The target is a dinitrogenase iron-molybdenum cofactor biosynthesis domain-containing protein from the FCB group.

Target sequence: MKIAIPLVSGKLSSHFGHCDQFGIYEIEENKIVSTKMENPPGHEPGALPKWLKENSVTLVLAGGMGSRAQNLFESFGIHVSIGVPSWTPEEIVKAYLEDKLPIGDNICDH

Starting nanobody, numbered sequentially along the chain: EVQLVESGGGLVQPGGSLRLSCAASRFTSTFIIMYWVRQAPGKGLEWVSEIDIILGTTKYPDSVKGRFTISRDNAKNTLYLQMNSLRPEDTAVYYCAAGSYGRYRGENPEASPYRGQGTLVTVSS

Folding the sequences together gives this model.
Amino acid sequence: MKIAIPLVSGKLSSHFGHCDQFGIYEIEENKIVSTKMENPPGHEPGALPKWLKENSVTLVLAGGMGSRAQNLFESFGIHVSIGVPSWTPEEIVKAYLEDKLPIGDNICDH
Amino acid sequence: EVQLVESGGGLVQPGGSLRLSCAASRFTSTFIIMYWVRQAPGKGLEWVSEIDIILGTTKYPDSVKGRFTISRDNAKNTLYLQMNSLRPEDTAVYYCAAGSYGRYRGENPEASPYRGQGTLVTVSS
Repeated sequence: MKIAIPLVSGKLSSHFGHCDQFGIYEIEENKIVSTKMENPPGHEPGALPKWLKENSVTLVLAGGMGSRAQNLFESFGIHVSIGVPSWTPEEIVKAYLEDKLPIGDNICDH
Repeated sequence: EVQLVESGGGLVQPGGSLRLSCAASRFTSTFIIMYWVRQAPGKGLEWVSEIDIILGTTKYPDSVKGRFTISRDNAKNTLYLQMNSLRPEDTAVYYCAAGSYGRYRGENPEASPYRGQGTLVTVSS
């Protein structure tokens, strides 16, 4: 399975649509087996969820995400966890796999 | 709107087995953790199993560990609870619930605002 994390300056972006890279982490048997950094497509509606689906992403860990974006991810069968702190992606994925990731409220729920 | 519907409850003798199902109308994008809770007569909600539907990792309290197994079929939007070696103290209404990671987890069952109507399990000779 693959986890994607939107990044700004090497840390999780607090707003899903405002990121310069995605960290993509492949998980096997509760361990990271591959990592890569990808430049996302343009900012057109639906482009990010479609692109992530094409990269076989099953889960996005994000800080804030509006309900429209959440619905688009649902239509592509991609799960989202919202309220993730703005840590490095390695810290986030490790904490998620260890069941220690703290989750706050969605700041972008308008 | 998402609806969760539990089924598979019934009357069973001690030592018996039951398999509960929880059908969701859909798994929304924010469903990461699904779990079962139960309410025995006159008692509060008790968490009895949890699964991360993405990773497949599971957690159980000591009261059911080794006897209960949670699983899911994401293609069918269905959560299962296999209950073996049932005891009279397992008698309860069983509810499934869902939420995002870190919210509505089984460790805080009163925090889950969304669960089905429940399915009754009675363990009696």

All structures and binding changes here are computed by a model that scores predicted interfaces, and none is measured.

The first mutant, L55N, is predicted to weaken binding greatly. In the starting design, Leu55 in the nanobody's CDR2 rests against the target's Met1, Tyr96 and Leu97, a largely hydrophobic patch. Asparagine is similar in size but ends in a polar amide, which probably gets little in return for shedding water there. The mutant has no reliable bound structure, so this is an inference from the old contacts. The starting design remains the running best.

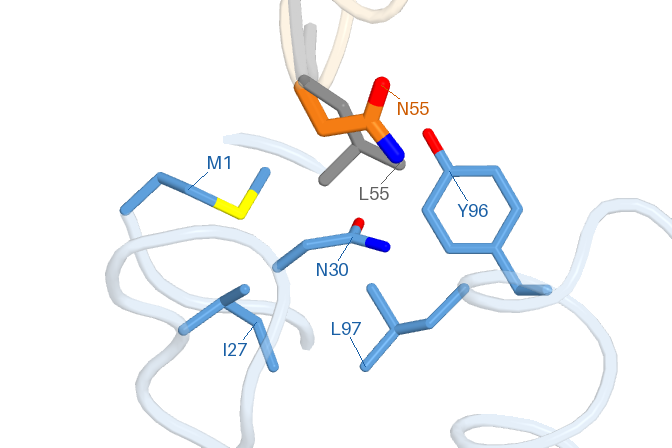
L55N is overlaid on the starting pose near target Met1, Tyr96 and Leu97, with the old side chain in gray, the new one in orange and target residues in blue. Here and below, any dashes link polar atoms that lie close in one sampled model; the discussion ignores those that don't recur across predictions.

I54F/Y101M ranks lower than the start. The binder's Ile54, in CDR2, normally sits against target Met1, Leu59 and His79, while Tyr101 in CDR3 lies on target Tyr96, Leu101 and Ile103 and hydrogen-bonds to Asp99. Phenylalanine may be too bulky for the first site, and methionine cannot replace the hydroxyl at the second. With the new pose uncertain, either swap could be responsible, and neither is kept.

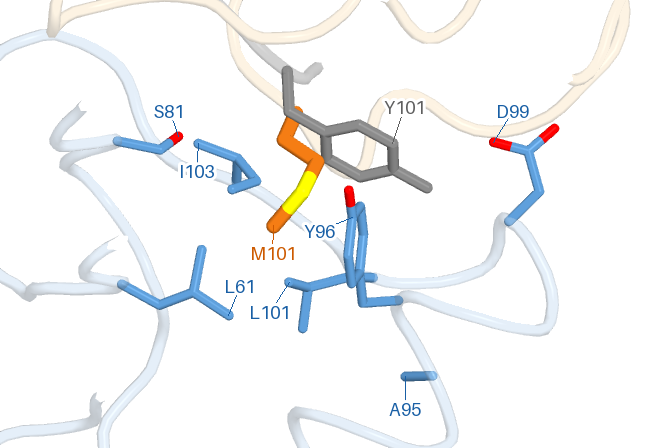
Y101M is shown among target Tyr96, Asp99, Leu101 and Ile103.

With F31R/I32L in CDR1, predicted affinity is much lower. Both original residues meet His79 on a target strand, Phe31 through a backbone hydrogen bond and Ile32 through packing. Trading a ring for a charge and moving the branch point of the neighboring side chain might disturb how the loop lies along that strand, although there is no dependable pose to check. The starting design stays.

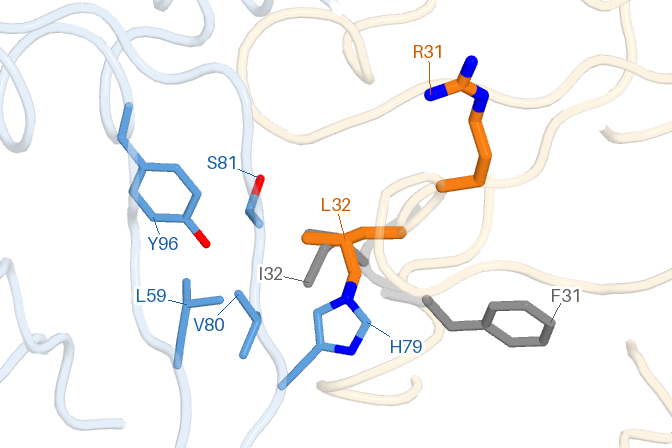
F31R and I32L appear beside target His79, Val80 and Ser81.

Y101R/R103K, a pair of CDR3 swaps, is predicted to strengthen binding. The binder's Arg101 still lies against target Tyr96 and Ile103, gives up Leu101, and forms a salt bridge with Asp99 where tyrosine made a hydrogen bond. Binder Arg103 had no consistent partner, whereas Lys103 pairs with target Asp105.

Elsewhere, the binder's Phe27 settles onto target Glu74, Gly77 and Ile78, and its Glu50 is no longer close to the like-charged target Asp99. A better match to the target's acidic residues plausibly helps, though the two swaps cannot be separated. Both enter the running best.

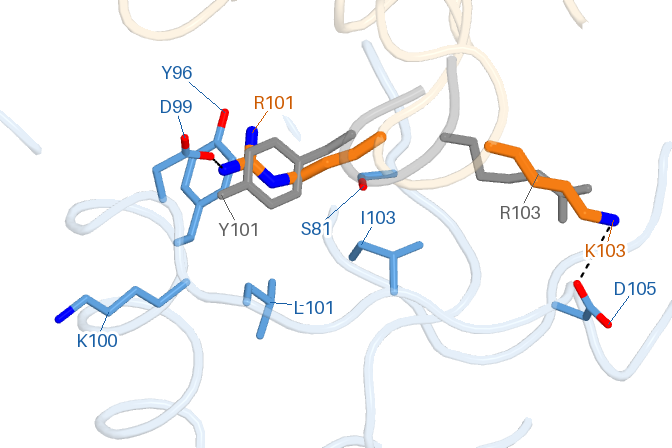
Y101R and R103K are drawn with target Tyr96, Asp99, Ile103 and Asp105.

T30S leaves predicted affinity about the same. Thr30 in CDR1 only grazes target Gln70, Val80 and Ile82. Serine, lacking the methyl group, brushes just Val80, while the binder's Ser29 picks up a contact with target His79. The methyl appears to contribute little, and the running best keeps threonine.

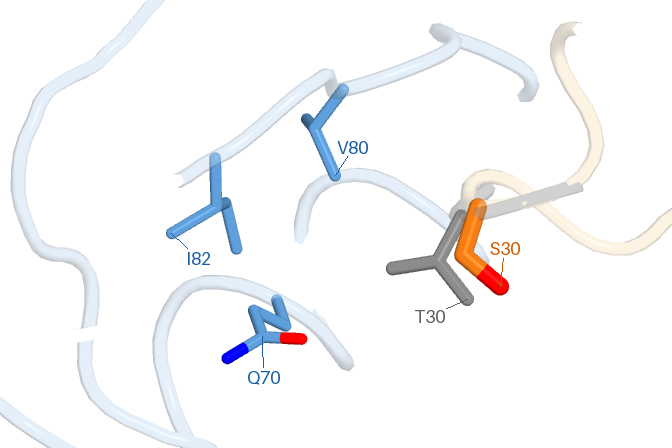
T30S is shown near target Gln70, Val80 and Ile82.

The modelled interface deteriorates sharply with L55V/R105I. In the running best, binder Leu55 leans on target Tyr96 and Leu97, and Arg105 in CDR3 forms a salt bridge with target Asp99. Valine is hydrophobic but may be too short to reach the patch, and isoleucine has no charge to offer an aspartate. Either loss could matter in a mutant that cannot be placed reliably on the target. Both swaps are dropped.

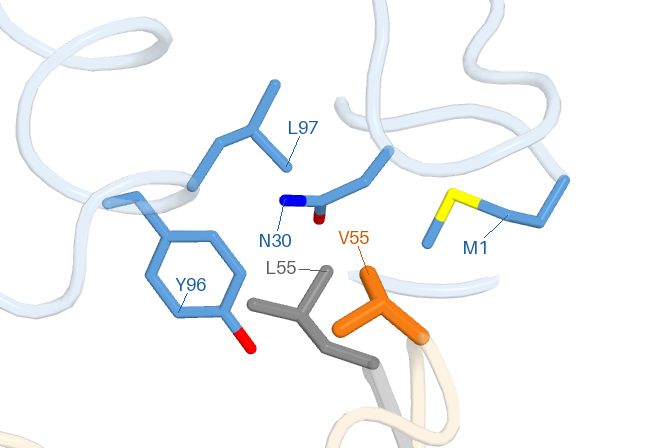
L55V appears with target Met1, Asn30, Tyr96 and Leu97.

S29N/L55H ranks far lower than the running best. Ser29 in CDR1 nestles against target Glu74, and its backbone hydrogen-bonds to Glu74, His79 and the backbone of Val80. Such a close approach may leave little room for asparagine. Histidine, meanwhile, puts a polar ring where the binder's leucine met target Tyr96 and Leu97. No convincing complex emerges to distinguish these explanations, and the mutant is set aside.

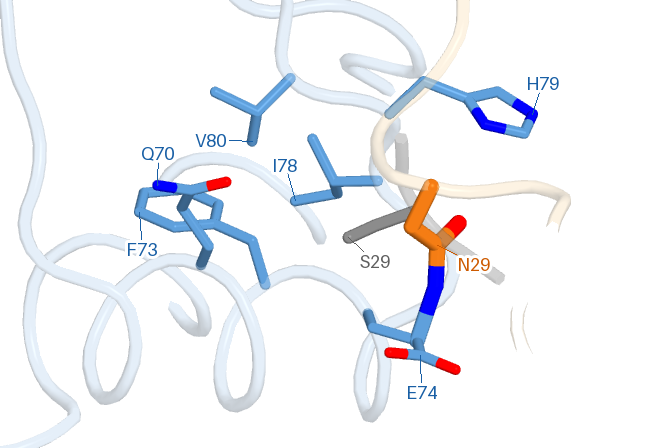
S29N is drawn beside target Glu74, His79 and Val80.

I32D on its own is predicted to weaken binding severely. In the running best, the binder's Ile32 covers target His79, Val80 and Ser81 along the strand. Aspartate would replace that nonpolar cover with a charge that is costly to bury. The mutant's pose is unresolved, but a single swap ties the loss to this position, and isoleucine stays.

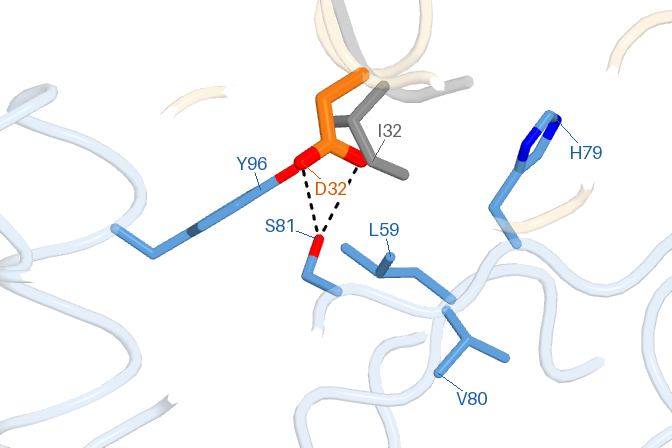
I32D is shown with target Leu59, His79, Val80, Ser81 and Tyr96.

Predicted affinity is much higher with R101I. The binder's Arg101 touched target Tyr96 and Ile103 and formed a salt bridge with Asp99. Isoleucine loses the salt bridge, keeps the packing and adds target Ser81. Binder Ser29 also closes on target His79, and binder Asp52 on target Tyr96.

Since only one residue changes, the credit belongs to position 101. A compact hydrophobic side chain seems to suit this mostly nonpolar surface better than a long, flexible, charged one, even at the price of an ion pair. Ile101 joins the running best.

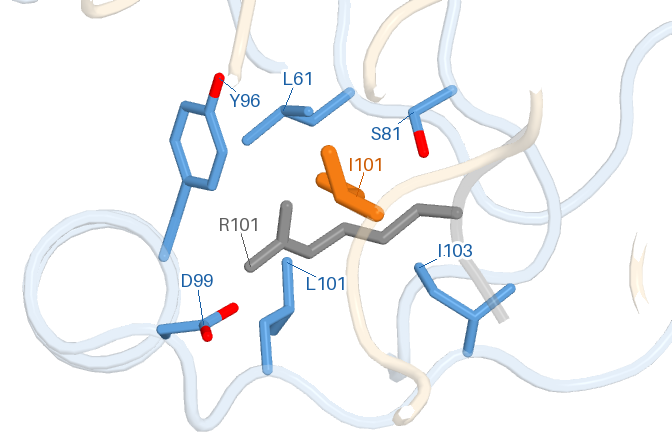
R101I sits among target Ser81, Tyr96, Asp99, Leu101 and Ile103.

T28K/D52N ranks far lower and is not carried forward. In CDR1, residue 28 only skims target Glu74 and His79, whether it is threonine or lysine. The visible change is in CDR2, where Asp52 hydrogen-bonded to and pressed against target Tyr96, and Asn52 hardly reaches it. Contacts from binder Ser29 to target His79 and from binder Ile101 to target Ser81 also disappear. A carboxylate accepts hydrogen bonds more strongly than an amide, which makes D52N a reasonable suspect, but T28K is not cleared.

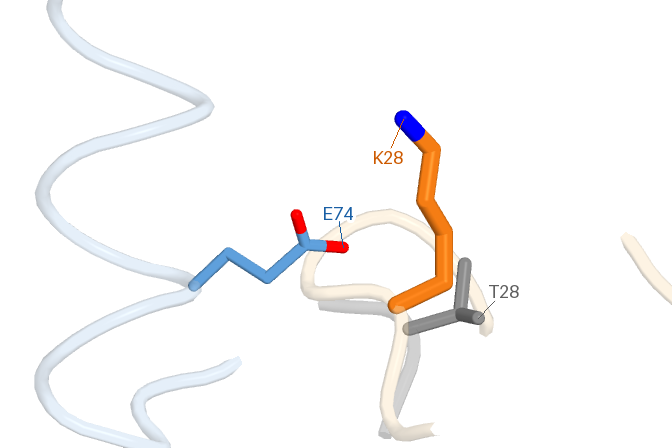
T28K is drawn next to target Glu74.

T30S, now on the background containing Ile101, ranks about level with the running best. Binder Thr30 lightly touches target Gln70 and Val80, and serine retains only the slight Val80 contact. The binder gains a hydrogen bond from Ser29 to target Glu74 and packing from Ile101 onto target Leu101, but these bring no clear benefit. Threonine is retained.

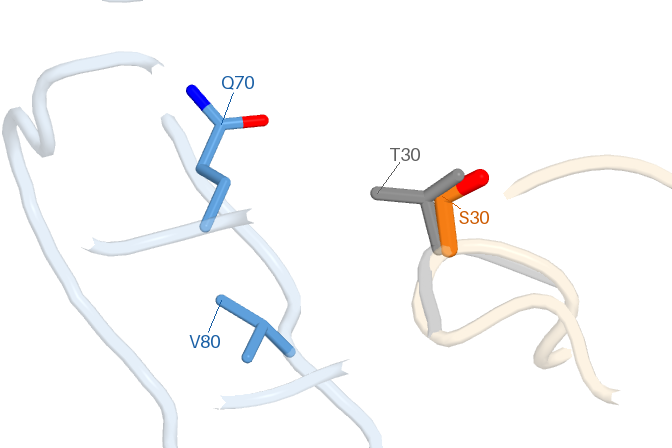
T30S appears alongside target Gln70 and Val80.

I101Y/Y104F is predicted to weaken binding substantially. Residue 104 in CDR3 makes no lasting target contact in either form. Restoring the binder's Tyr101 looks productive locally: it lies against target Tyr96, Asp99, Leu101 and Ile103, and hydrogen-bonds to Asp99 and the Lys100 backbone.

However, the contact with target Ser81 is gone, and binder Phe27 comes away from target Glu74, Gly77 and Ile78. Those Phe27 contacts were also missing in the starting design, so a large ring at 101 may shift the nanobody at CDR1's expense. An indirect effect of Y104F remains possible, and the running best is unchanged.

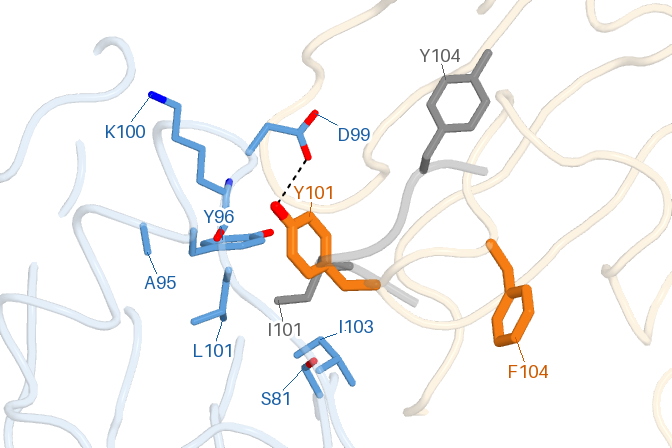
I101Y and Y104F are shown with target Tyr96, Asp99, Lys100, Leu101 and Ile103.

With D52I/G102I, the modelled interface deteriorates greatly. Isoleucine cannot reproduce the hydrogen bond from binder Asp52 to target Tyr96. Gly102 in CDR3 has only a glancing contact with target Ile103, but a branched side chain there could crowd the loop or restrict its backbone. Both ideas remain tentative without a trustworthy pose, and neither swap is kept.

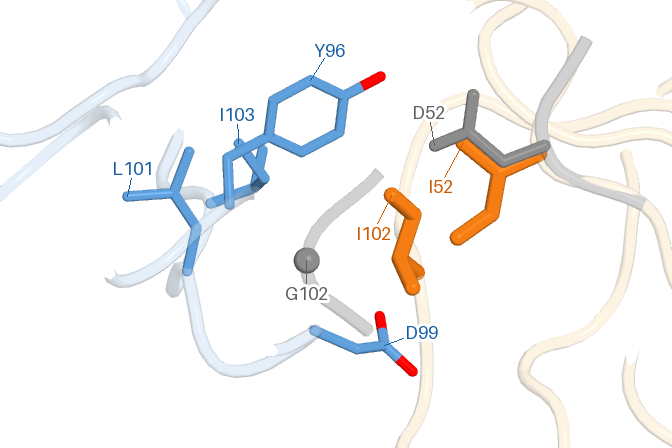
D52I and G102I are overlaid on the running best's pose near target Tyr96, Asp99, Leu101 and Ile103.

T57S/R105N has much lower predicted affinity. Thr57 in CDR2 merely brushes target Asn30, whereas binder Arg105 makes a salt bridge to target Asp99 that a short, neutral asparagine cannot. The lost charge is the likelier cause and would fit the earlier mutant containing R105I, though neither mutant isolates position 105 or yields a reliable structure. Thr57 and Arg105 stay in the binder.

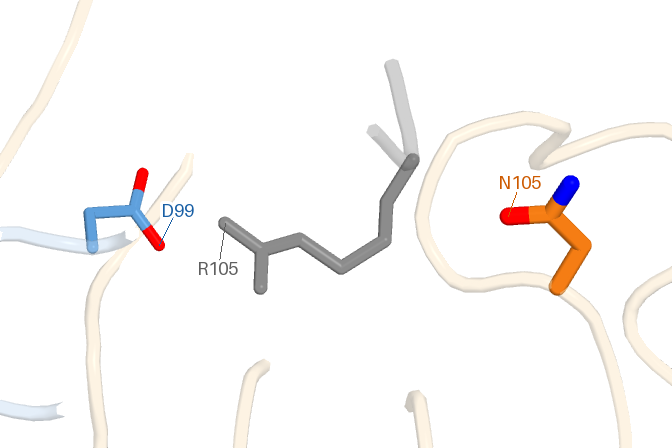
R105N is overlaid on the running best's pose beside target Asp99.

F27Y/G102A ranks far lower and is discarded. Phe27 in CDR1 spreads across target Glu74, Gly77, Ile78 and His79. Tyrosine gains a hydrogen bond to His79 but loses Gly77 and Ile78, and binder Ser29 loses its backbone hydrogen bond to target Glu74 and its packing on His79. In CDR3, Ala102 makes no consistent target contact. Binder Leu55 does reach target Met1, evidently without making up the difference. The added hydroxyl may displace CDR1, the added methyl may strain CDR3, or both.

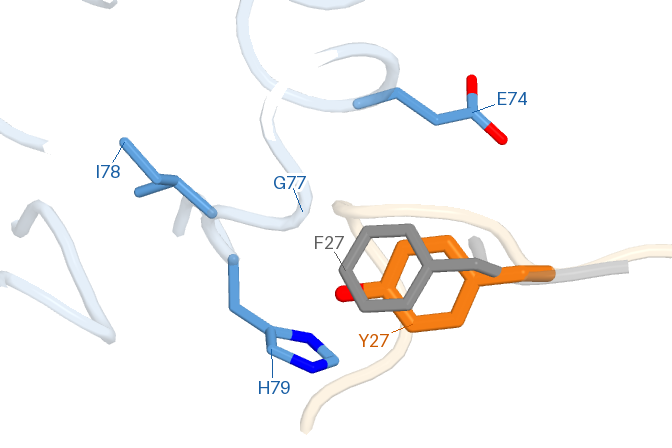
F27Y is drawn against target Glu74, Gly77, Ile78 and His79.

The modelled interface improves with I33Y/G106R. Neither Ile33 in CDR1 nor Gly106 in CDR3 had a stable partner on the target. Their longer replacements both reach target Asp99, Tyr33 with a hydrogen bond and Arg106 with a salt bridge. The binder also gains a hydrogen bond from Ser29 to target Glu74, and packing from Ile54 onto target Thr58 and from Ile101 onto target Leu101.

A hydroxyl donor and a positive charge are both natural partners for a carboxylate, and here they engage it while position 101 stays hydrophobic. Their separate contributions are unknown, and they enter the running best together.

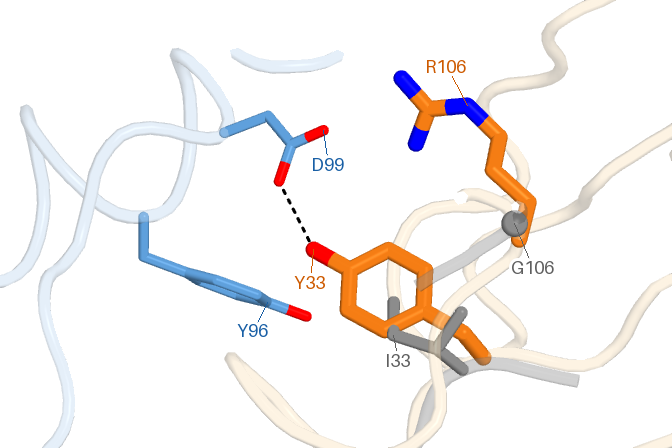
I33Y and G106R appear with target Tyr96 and Asp99.

S29V/T30V is predicted to weaken binding by a wide margin. The binder's Val29 keeps the backbone pairing with target Val80 and touches Phe73 and Glu74, but loses serine's hydrogen bonds to Glu74 and His79 and its packing on His79. Binder residue 30 stays peripheral as valine. Farther away, binder Leu55 gains target Met1 and binder Lys103 pairs with target Asp105, while binder Ile54 loses target Thr58. The thinner hydrogen-bond network at position 29 is a plausible cause, though T30V may contribute, and the pair is rejected.

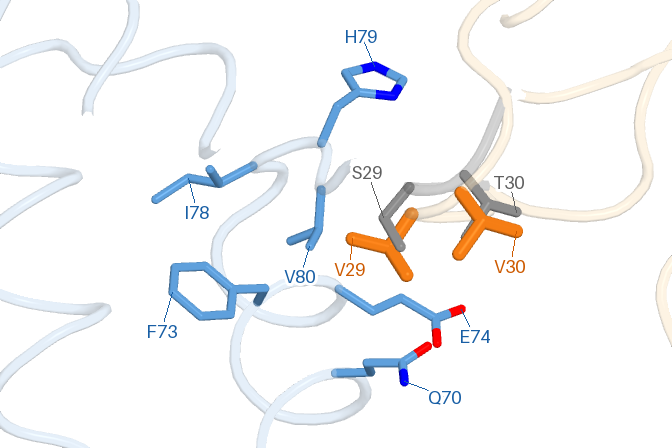
S29V and T30V are shown near target Gln70, Phe73, Glu74, His79 and Val80.

The best design overall carries I33Y/Y101I/R103K/G106R relative to the start. It ranks far higher than the starting nanobody, and its interface is predicted with confidence.

Final sequence: EVQLVESGGGLVQPGGSLRLSCAASRFTSTFIYMYWVRQAPGKGLEWVSEIDIILGTTKYPDSVKGRFTISRDNAKNTLYLQMNSLRPEDTAVYYCAAGSIGKYRRENPEASPYRGQGTLVTVSS

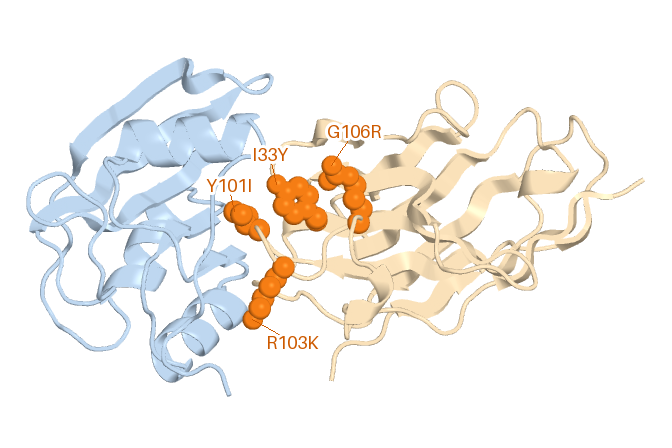
The whole final complex is shown with the target in pale blue, the binder in pale orange and the side chains that differ from the start as orange spheres.

The predictions favor a binder that covers this target's nonpolar surface with aliphatic side chains. The clearest case is isoleucine at binder position 101, against target Ser81, Tyr96, Leu101 and Ile103. Leucine at 55 suits target Tyr96 and Leu97, and isoleucine at 54 covers target Met1, Thr58, Leu59 and His79. Beside them, aspartate at binder position 52 supplies a hydrogen bond to target Tyr96.

Along the target's stretch from Glu74 to Val80, the predictions favor a closely fitted CDR1, with phenylalanine at 27, a small hydrogen-bonding serine at 29, a backbone hydrogen bond from 31 and a hydrophobic isoleucine at 32. Position 30 accepts threonine or serine about equally. Around target Asp99, they favor donors and positive charges, provided by the binder's Tyr33, Lys59, Arg105 and Arg106, although the like-charged binder Glu50 also sits nearby in the final model.

The clearest things to avoid are asparagine at binder position 55 and aspartate at 32, which put polar groups where hydrophobic ones pack. Paired swaps also suggest caution about replacing the binder's Ser29, Asp52, Gly102 or Arg105, or placing tyrosine at 27 or 101. In these predictions, an extra hydrogen bond or salt bridge is most useful when the packing around it stays intact.